Side-chain replacements in a peptide deformylase minibinder

The target was peptide deformylase.

Target sequence: MAIRQIRVVPDPVLRTACEPVETITPAVHQLVTDLLDTVNDPGRAGLSANQIGVSLRVFSYNIGGKLGYVINPIIVETSGEQYGEEGCLSVPNLWYPTRRADYAKVKGINLQGKEITLEGKGLMGRMLQHECDHLDGHVYLDRLEKDARRQAMRQLRSR

Starting binder sequence: QLPPFFEGFGRPIIYEYIKELEEISGKKISFEKVVEEVAKKEFKNQQDFIDYLKKVLDKLVNQ

Computed backbone of the complex, before any changes:
């Protein structure tokens, strides 16, 4: 499958909470394939389904060269803090220091319906929180402190 | 202007590798120098990017 086009703000699909996958159908298999193919491009650590126009609760990731995915992810644990640069394919040409928990643990299922767990600190933790936010209809700019968020919104408008 | 791959998590990925290497080596590594070097190339895929990033970091640590 080809690399899918990334939806960018202010596309409404990015602001709509994604629906849970109720049944693992051939369409869900194809979605996972598309997400894995698309996240394999350089500089991509994660990709949520709504970023490619599909409002289902699925994301893929590429951390340390390991490709993976998760269906119906839920953050079940966070701890610590990190503050570092974050960017987003759906918010091009902007990057801001963004405060996140350092560690995150996510539970979900695979294509066989079996429970899987994703967890980690640093980049992994940031990616997990970033992608789960996307599935809730949020972009990382929503996490910025008030002054930085205002500045980012001005930069978006001037584009 | 930075190459398109920096729009996503390209900068966070670089930051992660620098942070880990600084911790192991005890040396300070300039984020901006690494970004500058990485920006000189285009990459076919994530592994190609990571492989080059490691080469850049090795060079800077051994200076």
């Amino acid at each position: 499958m080809a690399i899918r086009q990334i939806r960018v703000v202010p596309d409404p699909v990015l602001r709509t909470a994604c629906e849970p996958v109720e049944t693992i159908t051939p369409a869900v298999h194809q979605l996972v394939t598309d997400l894995l193919d698309t996240v394999n491009d350089p500089g991509r650590a994660g990709l949520s389904a709504n970023q490619i126009g599909v409002s289902l609760r699925v994301f893929s990731y590429n951390i340390g060269g390991k490709l993976g995915y998760v269906i119906n992810p839920i953050i079940v644990e966070t701890s610590g803090e990190q503050y570092g640069e974050e960017g987003c394919l759906s918010v091009p040409n902007l990057w801001y220091p963004t405060r996140r928990a350092d560690y995150a643990k996510v539970k979900g299922i695979n294509l066989q319906g079996k429970e899987i767990t994703l967890e980690g600190k640093g980049l992994m933790g940031r990616m997990l929180q970033h992608e789960c936010d996307h599935l809730d209809g949020h972009v990382y700019l929503d996490r910025l402190e008030k002054d930085a968020r205002r500045q980012a919104m001005r930069q978006l408008r001037s584009r | 202007q930075l190459p398109p791959f920096f729009e996503g998590f390209g900068r966070p990925i670089i930051y992660e590798y620098i942070k880990e290497l600084e911790e192991i080596s005890g040396k300070k590594i300039s984020f901006e120098k690494v970004v500058e070097e990485v920006a000189k190339k285009e990459f076919k895929n994530q592994q190609d990017f990571i492989d080059y990033l490691k080469k850049v970091l090795d060079k800077l640590v051994n200076q």

All structures and outcomes below were predicted by computation, and none was checked by experiment.

Step 1 made the replacements Y15K, F43P and Q47H in the starting binder, and predicted affinity rose sharply. In helix 1, Y15 had made no steady contact, whereas K15 formed a salt bridge with target E85, a carboxylate already paired with binder R11. Loop residue P43 only grazed target P42, where the phenylalanine had rested, but binder F49 now packed there. H47 in helix 3 had no lasting partner. The added charge pair was a plausible source of the gain, though it was not tested alone. This variant became the template for further replacements.

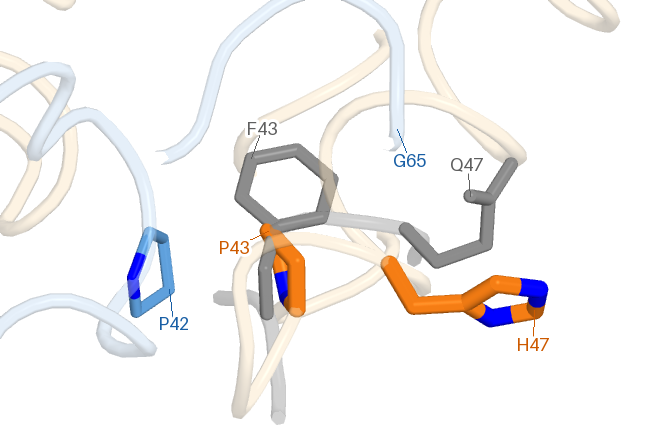
F43P and Q47H near target P42 and G65, with old side chains in gray, new ones in orange and target residues in blue. Dashes in these pictures mark polar contacts in a single prediction; the discussion ignores those that don't recur across predictions.

Step 2 introduced E7Q and V38L, which increased predicted affinity. Loop residue E7 had formed a salt bridge with target R44 and touched L89. The neutral Q7 instead lay against target P92 and hydrogen-bonded to both the backbone and side chain of N93, while the backbone of binder G8 gained a hydrogen bond to target W95. Position 38 in helix 2 made no steady contact either way, so Q7 seemed the likelier contributor. Both replacements entered the template.

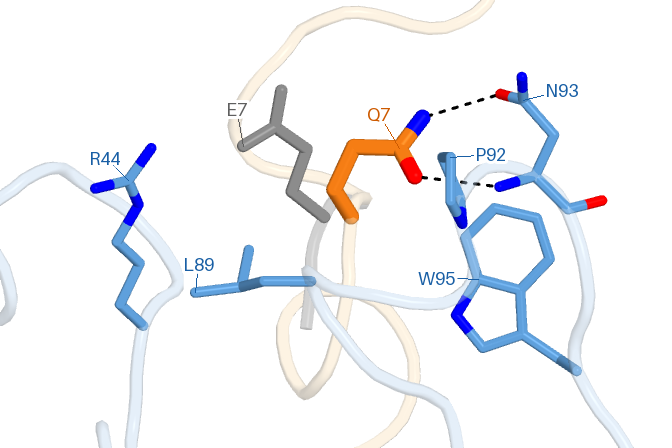
E7Q among target R44, L89, P92, N93 and W95.

With F5L, F9W and I13M in step 3, predicted affinity fell steeply. Loop residue L5 still met target P42, and M13 in helix 1 reached beyond target G43 to A45 and L123. In the same helix, F9 had occupied a pocket formed by target A45, E86, L123, R126, M127 and H130; W9 stayed there but traded E86 for R44. Binder Q7 slipped off target P92. The larger ring may have fitted less well, but the contacts did not clearly explain the loss. The template was kept.

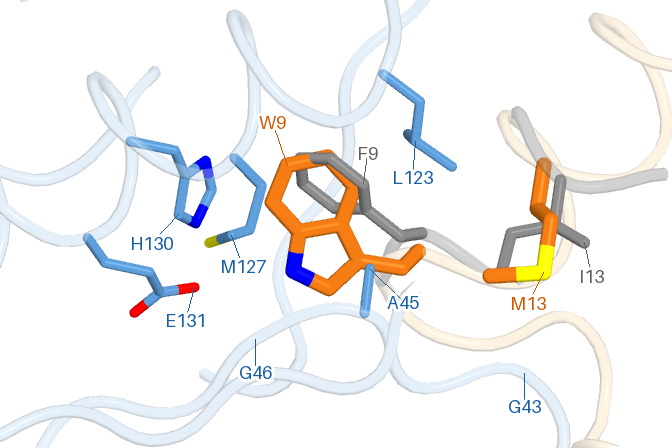
F9W and I13M with target residues including G43, A45, L123, M127 and H130.

Step 4 paired Q7S with G8L and gave a large decrease in predicted affinity. The variant could not be placed reliably on the target and was dropped. Serine may have been too short to bond with target N93 as Q7 had, and leucine may have disturbed the loop where G8 met target W95.

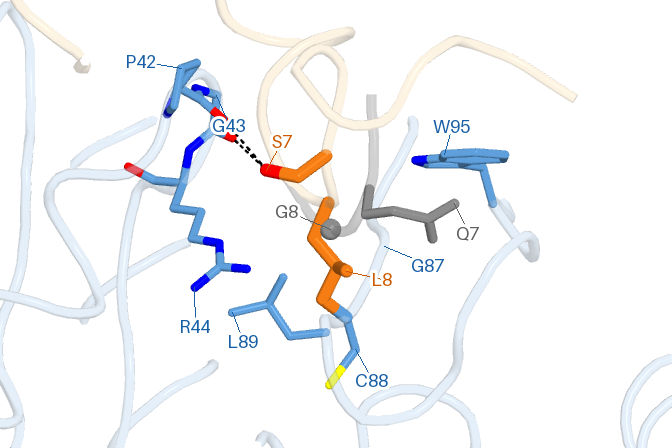
Q7S and G8L near target G43, R44, C88, L89 and W95.

Step 5 tested Q46K alone, and predicted affinity dropped markedly. From helix 3, Q46 had hydrogen-bonded to the backbone of target N40, G43, R44 and N62, and had packed against N62. K46 exchanged all of this for packing and a salt bridge with target D41. An amide can both donate and accept hydrogen bonds, which probably suited this stretch of backbone better than lysine, whose side chain only donates. Q46 was retained.

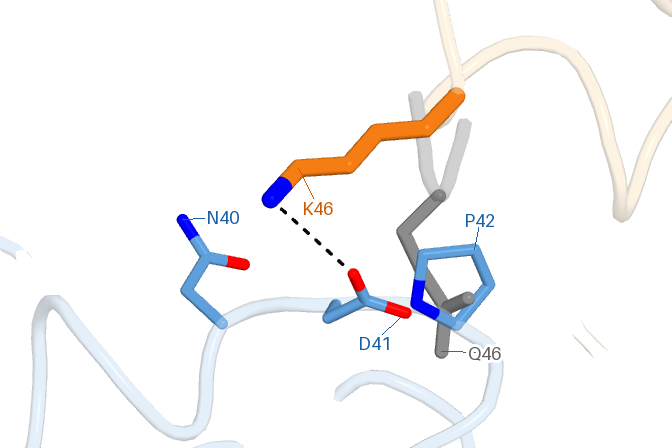
Q46K beside target N40, D41 and P42, with the old binder laid onto the new pose.

G8S, I13Y and N45F followed in step 6, lowering predicted affinity substantially. No dependable binding arrangement emerged, and the template stood. In it, G8 bonded to target W95, I13 lay against target G43, and loop residue N45 only brushed target N40, D41 and P42. Each replacement added bulk, so crowding was possible, but it could not be traced to one position.

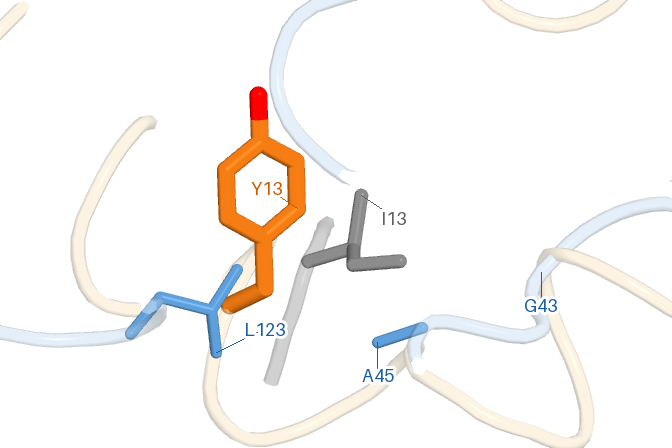
I13Y near target G43, A45 and L123, with the variant superimposed on the template pose.

In step 7, the single replacement G8D caused a large fall in predicted affinity. D8 packed against target R44 and L89 and hydrogen-bonded to the backbone of A45, but the bond from position 8 to target W95 disappeared. Neighboring binder residues formed new backbone hydrogen bonds, while Q46 lost its bond to target N62. The added contacts evidently did not compensate, suggesting that the loop depended on the small size or backbone freedom of glycine. G8 stayed.

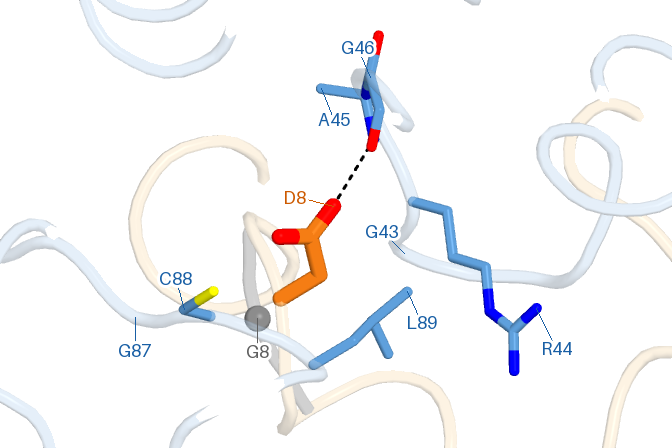
G8D with target residues including R44, A45, C88 and L89.

Step 8 combined G8H and E16V; predicted affinity decreased strongly, and neither was kept. The modelled complex was too uncertain to show new contacts. Valine replaced a helix 1 glutamate that had leaned on target L123, and histidine put a ring at the loop glycine. The result agreed with a need for G8, although E16V could also have contributed.

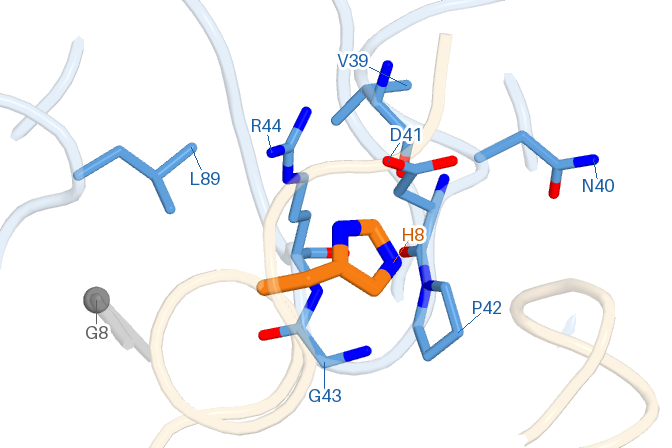
G8H near target P42, G43, R44 and L89, with the variant placed on the template pose.

After F6H and Q7G in step 9, predicted affinity fell far below that of the template. Loop residue F6 had only skimmed target W95, and H6 made a backbone hydrogen bond to it as binder G8 lost its own. G7 gave up the glutamine's packing on target P92 and its hydrogen bonds to N93. That loss offered the simplest explanation, though the replacements were not separated. Both were discarded.

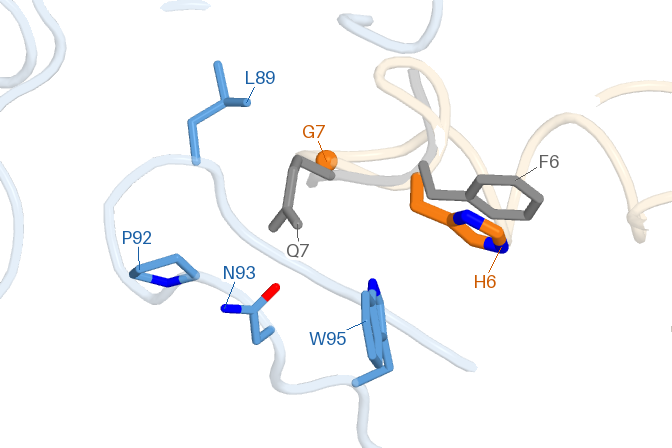
F6H and Q7G beside target L89, P92, N93 and W95.

Step 10 brought Q7H, F9I and K15L together, and predicted affinity decreased sharply. The variant had no trustworthy placement and was set aside. Leucine could not preserve the salt bridge from K15 to target E85, isoleucine lacked the flat ring that F9 placed in the pocket, and histidine might not have reproduced the bonds to target N93. Any of these could have mattered.

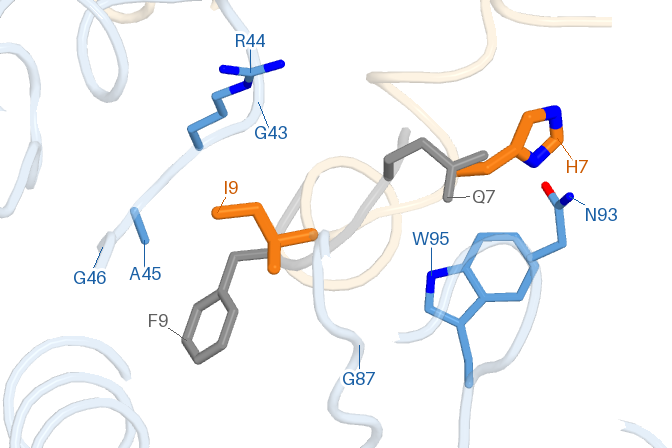
Q7H and F9I with target G43, R44, A45, N93 and W95.

Step 11, comprising I13V, E16R and F49Y, produced a steep fall in predicted affinity and left the template unchanged. New contacts could not be assigned with confidence. Valine shortened the side chain resting on target G43, arginine reversed the charge beside target L123, and tyrosine added a hydroxyl to the helix 3 ring covering target P42 and G43. Poorer packing over that target loop was one possible cause.

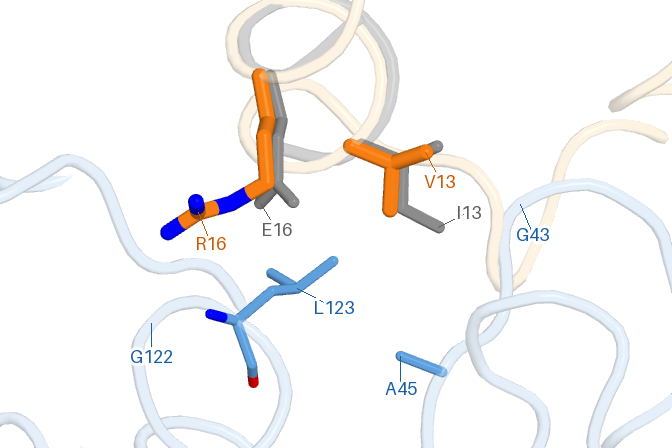
I13V and E16R near target G43, A45, G122 and L123, with the variant overlaid on the template pose.

For Q7R, K44V and H47Y in step 12, predicted affinity was again much lower. The binder found no well-defined position, and the replacements were not carried forward. Binder K44, in a loop, had made only glancing contact with target P42, and H47 had no steady partner. Suspicion therefore fell mainly on the loss of the Q7 amide beside target N93.

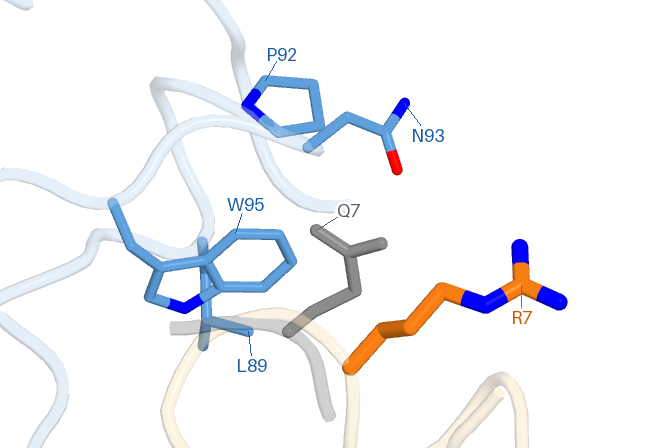
Q7R near target L89, P92, N93 and W95, with the variant superimposed on the template pose.

Step 13 altered helix 1 with P12K and I13V, and predicted affinity fell heavily. The resulting complex was unreliable, so the template was kept. P12 had lightly touched target E85, E86, W95 and L123, and its rigid ring may have helped shape the beginning of the helix. Valine may also have reached target G43 less well than I13.

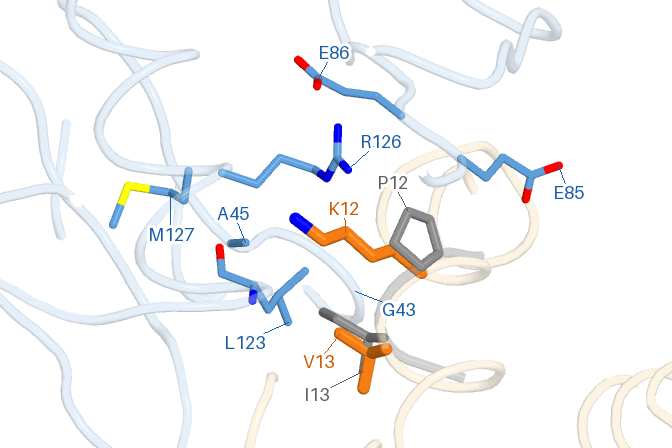
P12K and I13V near target G43, E85, E86 and L123, with the variant laid onto the template pose.

F9Q, made alone in step 14, greatly decreased predicted affinity. Q9 still touched target A45 and hydrogen-bonded to the backbone of A45 and G46, but it lost the ring's packing against target E86, L123, R126, M127 and H130. Binder Q7 also lost contact with target P92 and the N93 backbone. Polar bonds apparently could not substitute for filling this pocket with a nonpolar ring, and F9 remained.

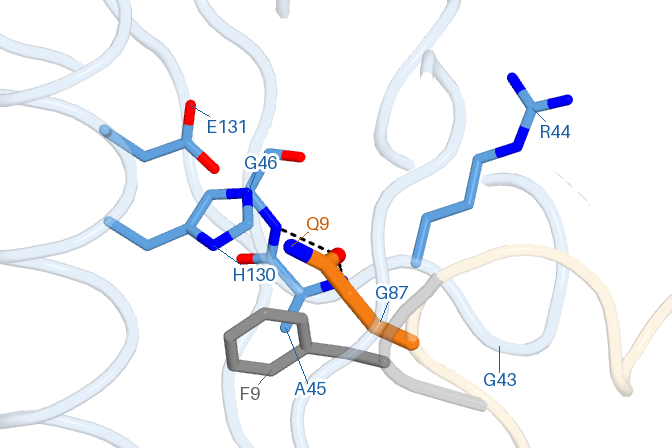
F9Q with target residues including A45, G46, H130 and E131.

Step 15 made the loop replacement F6L, and predicted affinity rose. Leucine, like the phenylalanine before it, only grazed target W95, while binder L2 gained packing against target N93. The smaller side chain may have let the N-terminal loop settle better, but the contacts at position 6 did not themselves explain the gain. L6 joined the template.

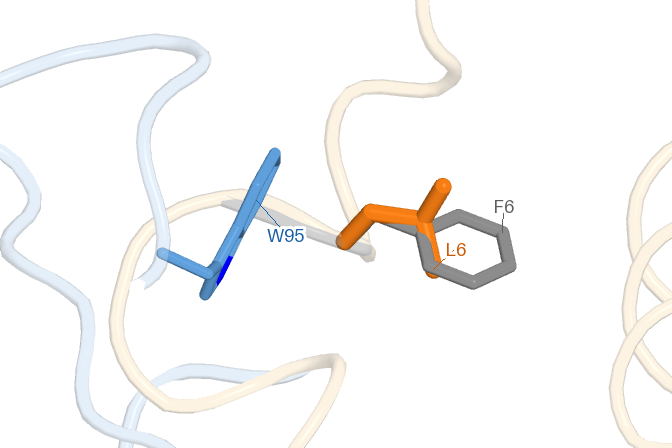
F6L beside target W95.

Step 16 applied F5Q, L6P and N45S to that template, with a large decrease in predicted affinity. No convincing arrangement on the target was obtained, and the variant was dropped. Glutamine removed the ring that had rested on target P42, and proline may have overconstrained the loop beside target W95. Binder N45 had made only marginal contact, though its replacement could not be ruled out as a cause.

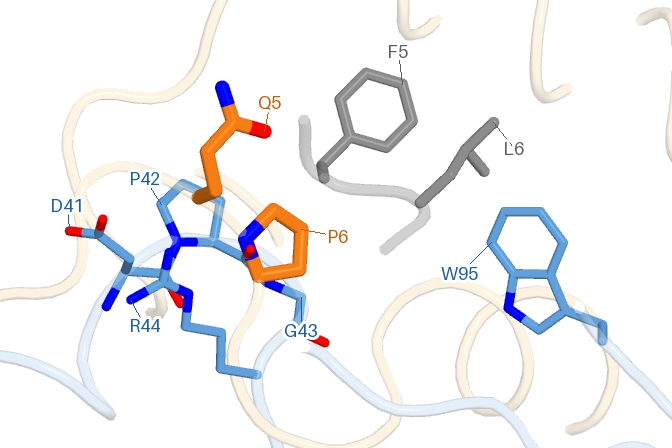
F5Q and L6P near target D41, P42, G43, R44 and W95, with the variant overlaid on the template pose.

The best design was the template from step 15. It carried F6L, E7Q, Y15K, V38L, F43P and Q47H, had a confidently modelled interface, and stood far above the start in predicted affinity.

Final binder sequence: QLPPFLQGFGRPIIKEYIKELEEISGKKISFEKVVEELAKKEPKNQHDFIDYLKKVLDKLVNQ

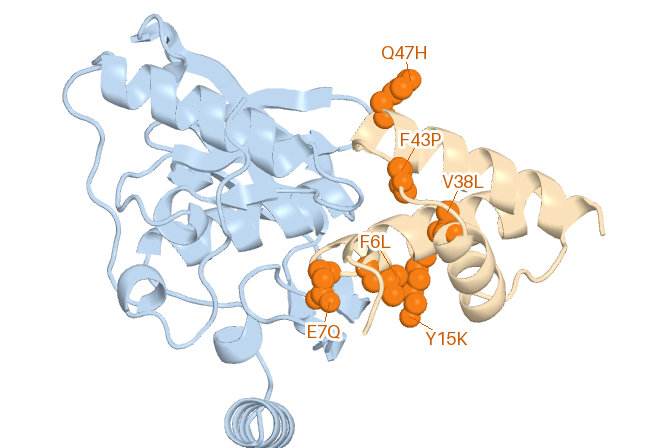
The whole final complex, with the target in pale blue, the binder in pale orange and side chains that differ from the start as orange spheres.

For this target, the predictions favored phenylalanine at binder position 9, in the pocket around target A45, L123, M127 and H130; glycine at position 8, beside target W95; and glutamine at position 46, bonding to the backbone of target N40, G43 and R44. Single replacements supported each of these, as well as leucine over phenylalanine at position 6. Combined replacements suggested a neutral amide at position 7, facing target P92 and N93, and a positive side chain at position 15, joining binder R11 at target E85. The best model also covered target P42 and G43 with the binder's nonpolar F5, I13, P43 and F49, and joined binder G10 to target G43 by a backbone hydrogen bond.

The predictions disfavored giving up G8, making the pocket residue polar, or exchanging the hydrogen bonds of Q46 for a salt bridge. Every variant that replaced Q7 or I13 also lost predicted affinity, although always alongside other replacements.